# Side-chain replacements in a minibinder against a UPF0102 protein

The target is the UPF0102 protein SAMN04488045_3030 from Rhodobacterales: MTIHDPLISRQAAEKATRGMLAYQAGQSAEQGVERHYLERGGVILARRWRGKAGEIDLIMDDGYGLVFVEVKKSRSHARAAQAVSRRQMERLCLASQEFMDAQGYSALTNMRFDVALMDGQGHIDVIENAFGA

The starting design is an 87-residue minibinder: MEEIREKLLKLAEEANKDSSKSVEFLRALIDAIIKVAENGSEKEVKEFYEIMEEIFEIHKNSASILMILEELVNLFDLILAERRAAQ

The site combines a target helix, running from Arg86 past Cys93 and Leu94 to Asp101, with the loop around Ala107, a strand carrying Met111 and Phe113, and Phe131 near the C terminus. Binder helix 2 lies along the target helix, while binder helix 4 spans the site from Ala107 to Arg86.

All structures and outcomes here are computed, and none has been checked by experiment. Each mutant is built from, and compared with, the best design so far, called the incumbent.

## 1. Ser22Glu and Ala63Thr

In the mutant with Ser22Glu and Ala63Thr, predicted recognition of the target is far poorer. Binder Ser22, in helix 2, only grazes target Gln97, whereas Ala63, in helix 4, rests against target Leu108 and shares a backbone hydrogen bond with Ala107. A branched threonine might crowd that loop, but the mutant cannot be placed reliably, and either replacement could be responsible.

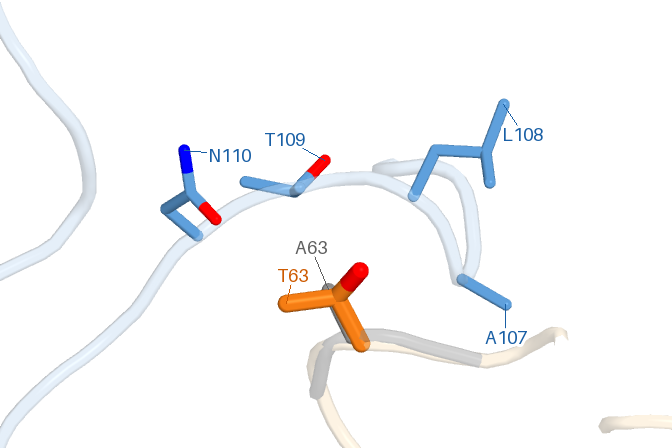
Ala63Thr overlaid on the earlier pose, with the old side chain gray, the new one orange and target residues Ala107 to Asn110 blue. Dashes in these pictures mark polar contacts in a single prediction; the text counts only contacts that most of the models share.

## 2. Ser64Met and Glu82Gln

Ser64Met with Glu82Gln gives a binder predicted to be far looser than the incumbent, with no dependable docking. At opposite ends of the helix 4 contact, Ser64 nestles against target Met100 and Met111, and Glu82 forms a salt bridge with target Arg86. Methionine may not fit, and glutamine gives up the charge; the effects cannot be separated.

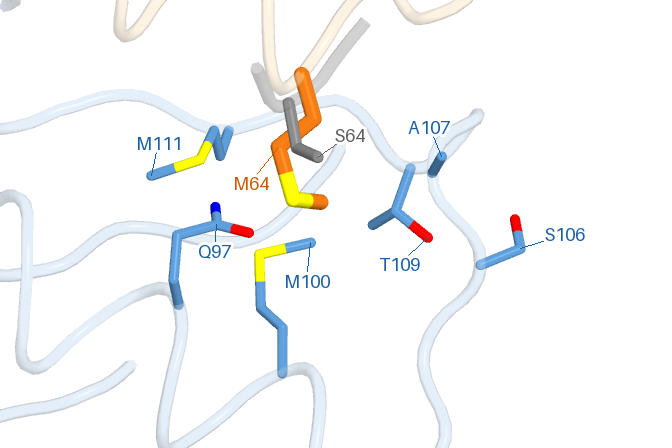
Ser64Met overlaid on the earlier pose, near target Met100, Ala107 and Met111.

## 3. Met67Tyr

Provided Met67Tyr is present, the binder's hold is expected to tighten greatly. The methionine, in helix 4, contacts only target Met111. Tyrosine keeps that contact, extends along the strand to Arg112 and Phe113, and hydrogen bonds to the Phe113 backbone and to Asn129. The gain probably comes from a ring that covers the strand and a hydroxyl that engages nearby polar groups. This mutant becomes the incumbent.

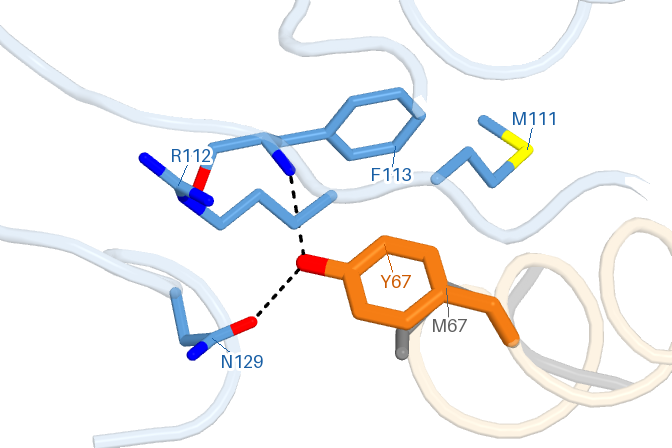
Met67Tyr beside target Met111, Arg112, Phe113 and Asn129.

## 4. Glu71Asp and Leu75Glu

According to the structural model, Glu71Asp with Leu75Glu sharply decreases binding, leaving no trustworthy complex. On helix 4, Glu71 lies against target Phe113 and Phe131, and Leu75 against target Arg86 and Met89. Shortening one side chain and charging the other plausibly strips nonpolar cover from this largely greasy patch.

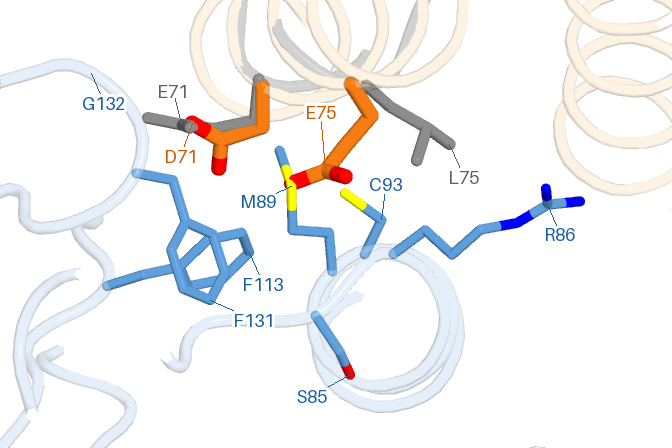
Glu71Asp and Leu75Glu overlaid on the earlier pose, near target Arg86, Met89, Phe113 and Phe131.

## 5. Leu75Val

In the Leu75Val mutant, predicted recognition is essentially intact. Valine keeps target Met89 and trades Arg86 for Phe131, while several helix 2 contacts rearrange. A smaller hydrophobic residue seems adequate, but the incumbent keeps its leucine.

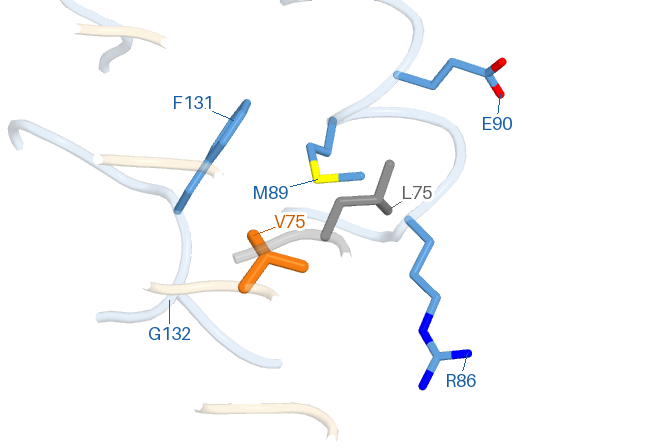
Leu75Val among target Arg86, Met89 and Phe131.

## 6. Leu75Tyr

With Leu75Tyr, the binder is computed to be about as tight as the incumbent, which stays. Tyrosine retains target Arg86 and Met89 and adds a hydrogen bond to Glu90, while binder Ser62 loses its bond to target Ala107. Position 75 appears forgiving about size.

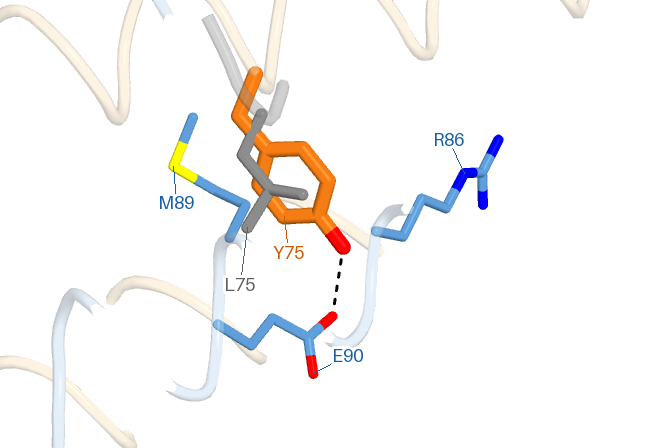
Leu75Tyr beside target Arg86, Met89 and Glu90.

## 7. Ser62Val

Once Ser62Val is present, the modelled hold loosens greatly. This binder loop serine hydrogen bonds to the backbone of target Ala107, which valine can only touch. Binder Ser64 also loses a backbone bond to target Thr109. Since the previous mutant sheds the Ser62 bond harmlessly, the likelier problem is that valine disturbs how this whole stretch meets the target loop.

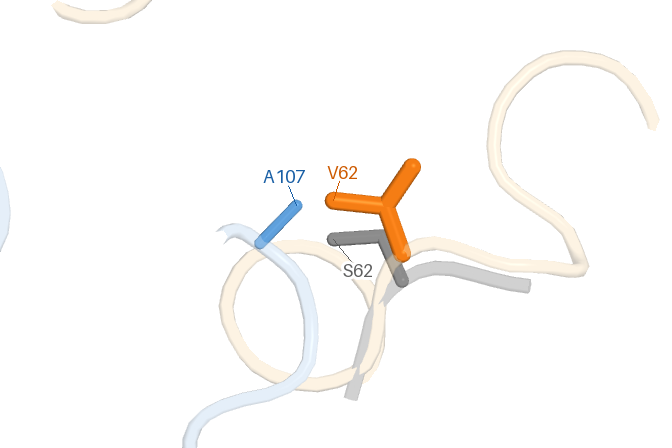
Ser62Val next to target Ala107.

## 8. Arg27Tyr

The model has Arg27Tyr strongly decreasing binding. Arg27, in helix 2, leans on target Leu94, presumably through its aliphatic stem. A rigid ring may not fit where a flexible chain does, though without a credible pose this remains a guess.

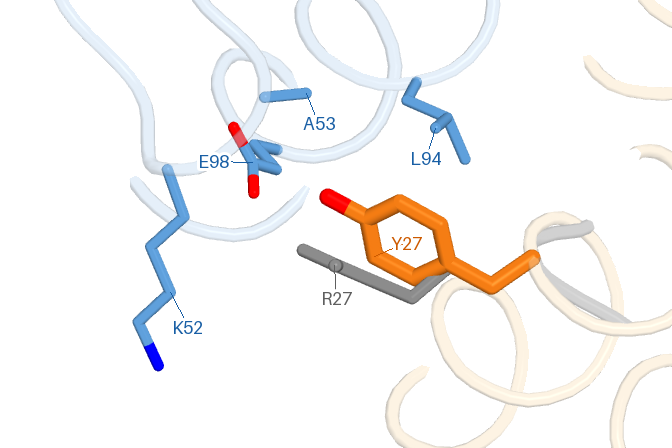
Arg27Tyr overlaid on the earlier pose, near target Ala53, Leu94 and Glu98.

## 9. Ile34Phe

In the Ile34Phe mutant, computed recognition is about the same. Ile34, in helix 2, merely brushes target Arg86 and Glu90. Phenylalanine settles against Arg86, but among other shifts binder Leu75 loses that same partner, so gains and losses may cancel. The replacement is not kept.

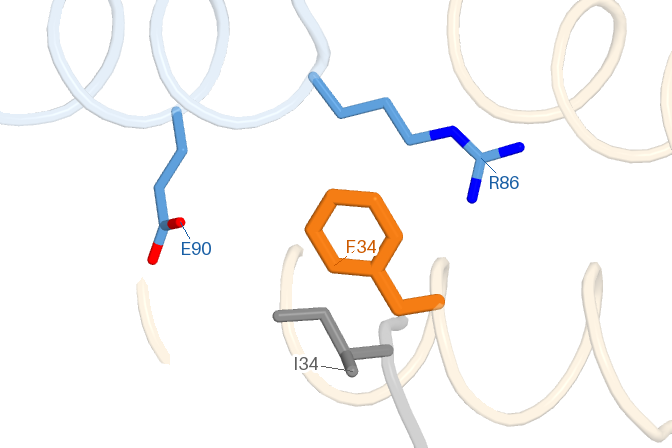
Ile34Phe beside target Arg86 and Glu90.

## 10. Leu72Gln and Ile79His

Leu72Gln and Ile79His together yield a far looser predicted binder, with no convincing placement. On helix 4, Leu72 covers target Cys93 and Ile79 lies against target Arg86. Both replacements put polar groups into what look like hydrophobic contacts, and either could do the damage.

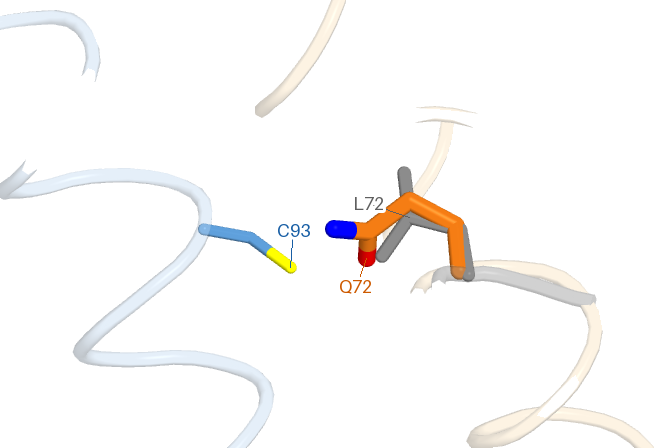
Leu72Gln overlaid on the earlier pose, next to target Cys93.

## 11. Glu71Phe and Glu82Lys

With Glu71Phe and Glu82Lys present, the binder's grip is expected to hold steady. Phenylalanine adds target Met89 and Cys93 to the existing Phe113 and Phe131 contacts. Binder Glu82 hardly reaches target Arg86 in this incumbent, and lysine finds no lasting partner. Better packing might be offset by a positive charge near Arg86, or both changes may be neutral. Neither is carried forward.

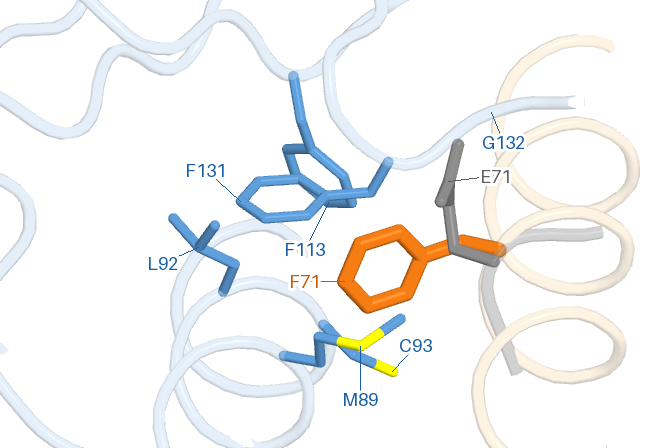
Glu71Phe among target Met89, Cys93, Phe113 and Phe131.

## 12. Ile30Leu

According to the model, Ile30Leu greatly decreases binding. Ile30, in helix 2, sits against target Glu90 and Leu94. Leucine has the same size and different branching, which suggests a demand for exact shape, but the mutant's pose is too uncertain to show why.

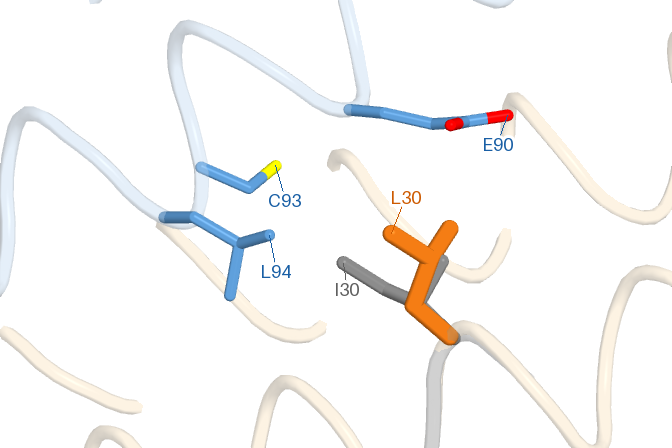
Ile30Leu overlaid on the earlier pose, near target Glu90, Cys93 and Leu94.

## 13. Ser20Tyr

In the Ser20Tyr mutant, predicted recognition is far poorer, and no reliable complex emerges. Ser20, in helix 2, only skims target Asp101. So faint a contact does not explain the loss, although there may be no room for a ring.

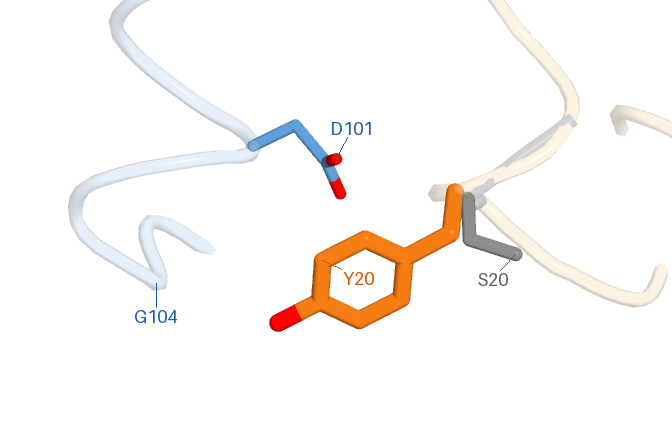
Ser20Tyr overlaid on the earlier pose, near target Asp101 and Gly104.

## 14. Ile34Asn and Ala63Arg

Ile34Asn with Ala63Arg produces a binder predicted to be tighter than the incumbent. Asparagine turns marginal contacts with target Arg86 and Glu90 into hydrogen bonds. Arginine preserves the alanine's contacts and adds a hydrogen bond to the backbone of target Leu108, although binder Ser62 loses its bond to Ala107. Both replacements offer polar partners to polar groups, so either could help. The pair is carried forward.

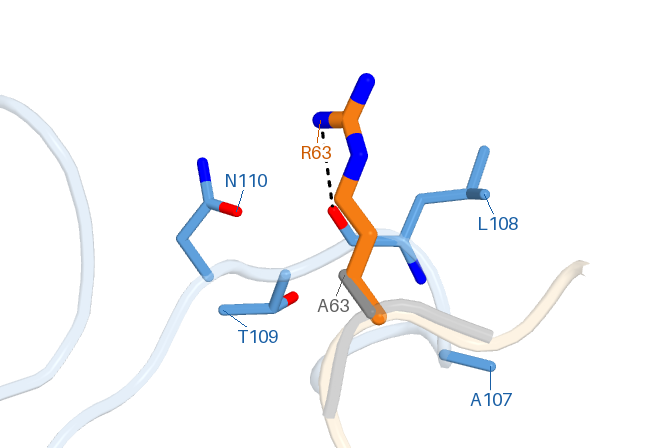
Ala63Arg beside target Ala107, Leu108, Thr109 and Asn110.

## 15. Glu71Val

Provided Glu71Val is present, the predicted hold tightens. Valine gives up the glutamate's hydrogen bond to the backbone of target Gly132, but keeps Phe113 and Phe131 and gains Cys93. Binder Ser64 also adds a bond to the target's Ala107 backbone. A compact nonpolar group probably suits this hydrophobic patch better than a carboxylate does. This mutant is the new incumbent.

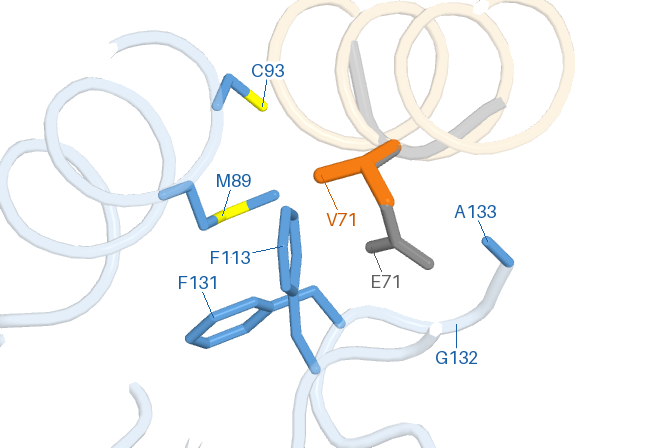
Glu71Val among target Cys93, Phe113, Phe131 and Gly132.

## 16. Asn61Tyr

In the model, Asn61Tyr leaves binding essentially unaffected. Both side chains at this binder loop position make only glancing contact with target Leu108, so the ring apparently has little to work with. Asn61 stays.

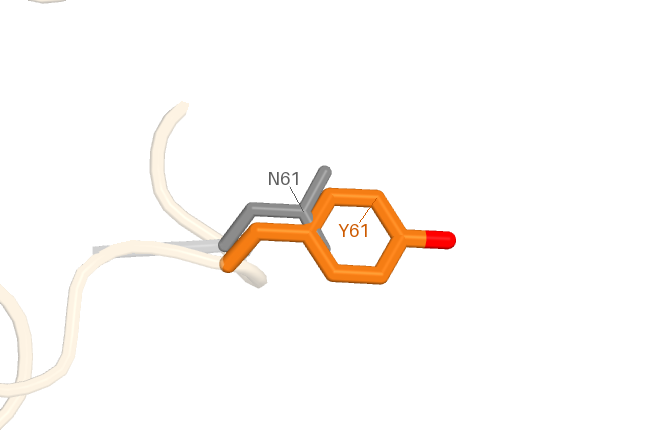
Asn61Tyr, with no target residue close enough to draw.

## 17. Ser20Gly and Arg63Ala

In the mutant with Ser20Gly and Arg63Ala, predicted recognition is intact. Neither serine nor glycine at position 20 steadily touches the target. Alanine loses the hydrogen bond to target Leu108 but still rests against it and keeps the backbone bond to Ala107. This hints that Asn34 matters more than Arg63 in their joint gain, though the glycine clouds the comparison. The incumbent stands.

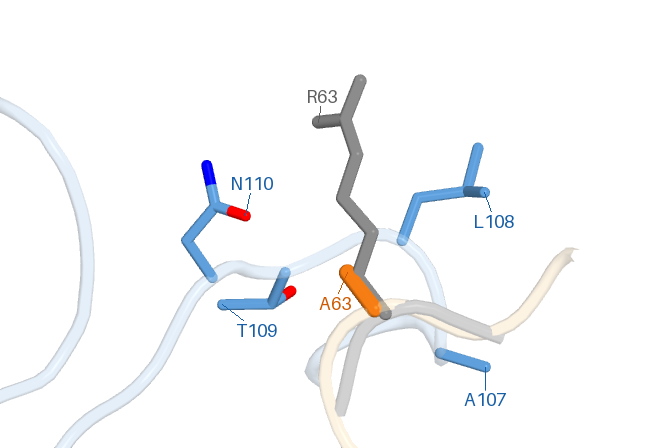
Arg63Ala beside target Ala107, Leu108, Thr109 and Asn110.

## 18. Val71Phe and Asn74Trp

Val71Phe with Asn74Trp makes a binder computed to be looser than the incumbent. Phenylalanine again reaches target Met89. Tryptophan, a turn along helix 4, swaps the asparagine's hydrogen bonds to the target's Phe131 and Gly132 backbone for packing against those residues and Met89. Binder Leu75 meanwhile loses target Met89 and Glu90. Crowding, lost hydrogen bonds or simply giving up valine could account for the decline.

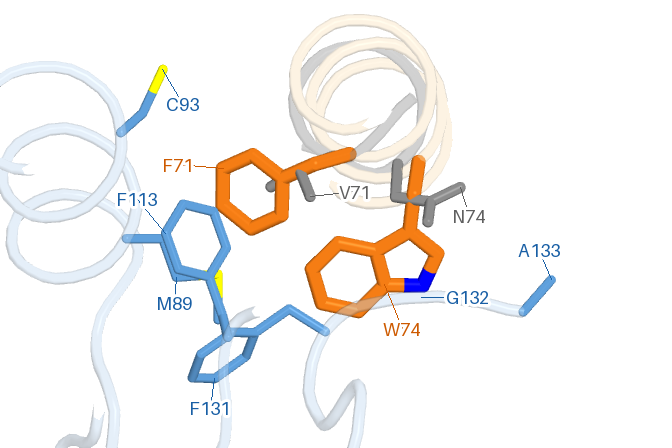
Val71Phe and Asn74Trp among target Met89, Phe113, Phe131 and Gly132.

## 19. Arg27Glu and Glu38Gln

With Arg27Glu and Glu38Gln in helix 2, the binder's hold is expected to stay about the same. Glutamate contacts target Leu94 as arginine does, suggesting that a flexible stem matters more than charge. Glutamine reduces the salt bridge with target Arg86 to a passing touch, with no evident net cost. Neither replacement is kept.

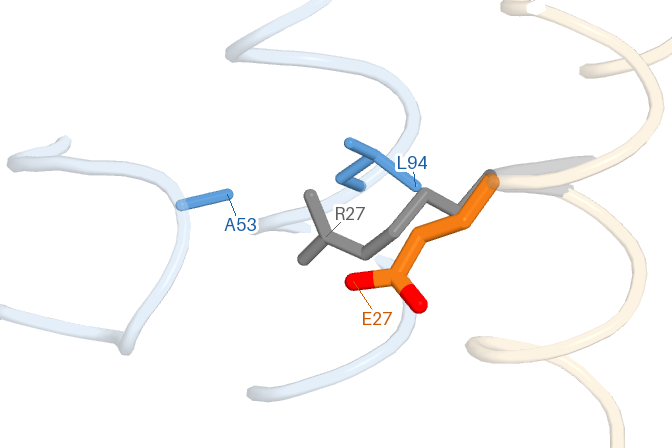
Arg27Glu beside target Ala53 and Leu94.

## The best design and what the target wants

The best design carries Ile34Asn, Ala63Arg, Met67Tyr and Glu71Val, and is predicted to bind far better than the start: MEEIREKLLKLAEEANKDSSKSVEFLRALIDAINKVAENGSEKEVKEFYEIMEEIFEIHKNSRSILYILEVLVNLFDLILAERRAAQ

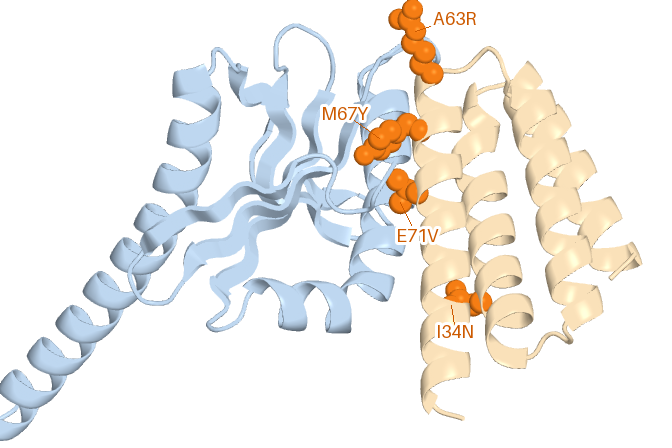
The whole final complex, with the target pale blue, the binder pale orange and the side chains that differ from the start as orange spheres.

The predictions favor an interface built around binder helix 4, with a tyrosine at 67 to cover and hydrogen bond to the target strand, and a compact hydrophobic residue at 71 against target Cys93, Phe113 and Phe131. Position 75 accepts leucine, valine or tyrosine. On helix 2, they favor isoleucine at 30 and a flexible chain at 27 over target Leu94, and in the binder loop, serine at 62.

Paired replacements point, less certainly, to a small residue at 64, nonpolar ones at 72 and 79, and asparagines at 34 and 74 to meet target Glu90 and the C-terminal backbone, respectively. Either alanine or arginine serves at 63.

The models disfavor tyrosine at 20 or 27, leucine at 30 and valine at 62, as well as Asp71 combined with Glu75, or large rings at both 71 and 74. Extra contact alone does not reliably improve predicted binding: this target appears to reward side chains that match both the space and the polarity of the surface they face.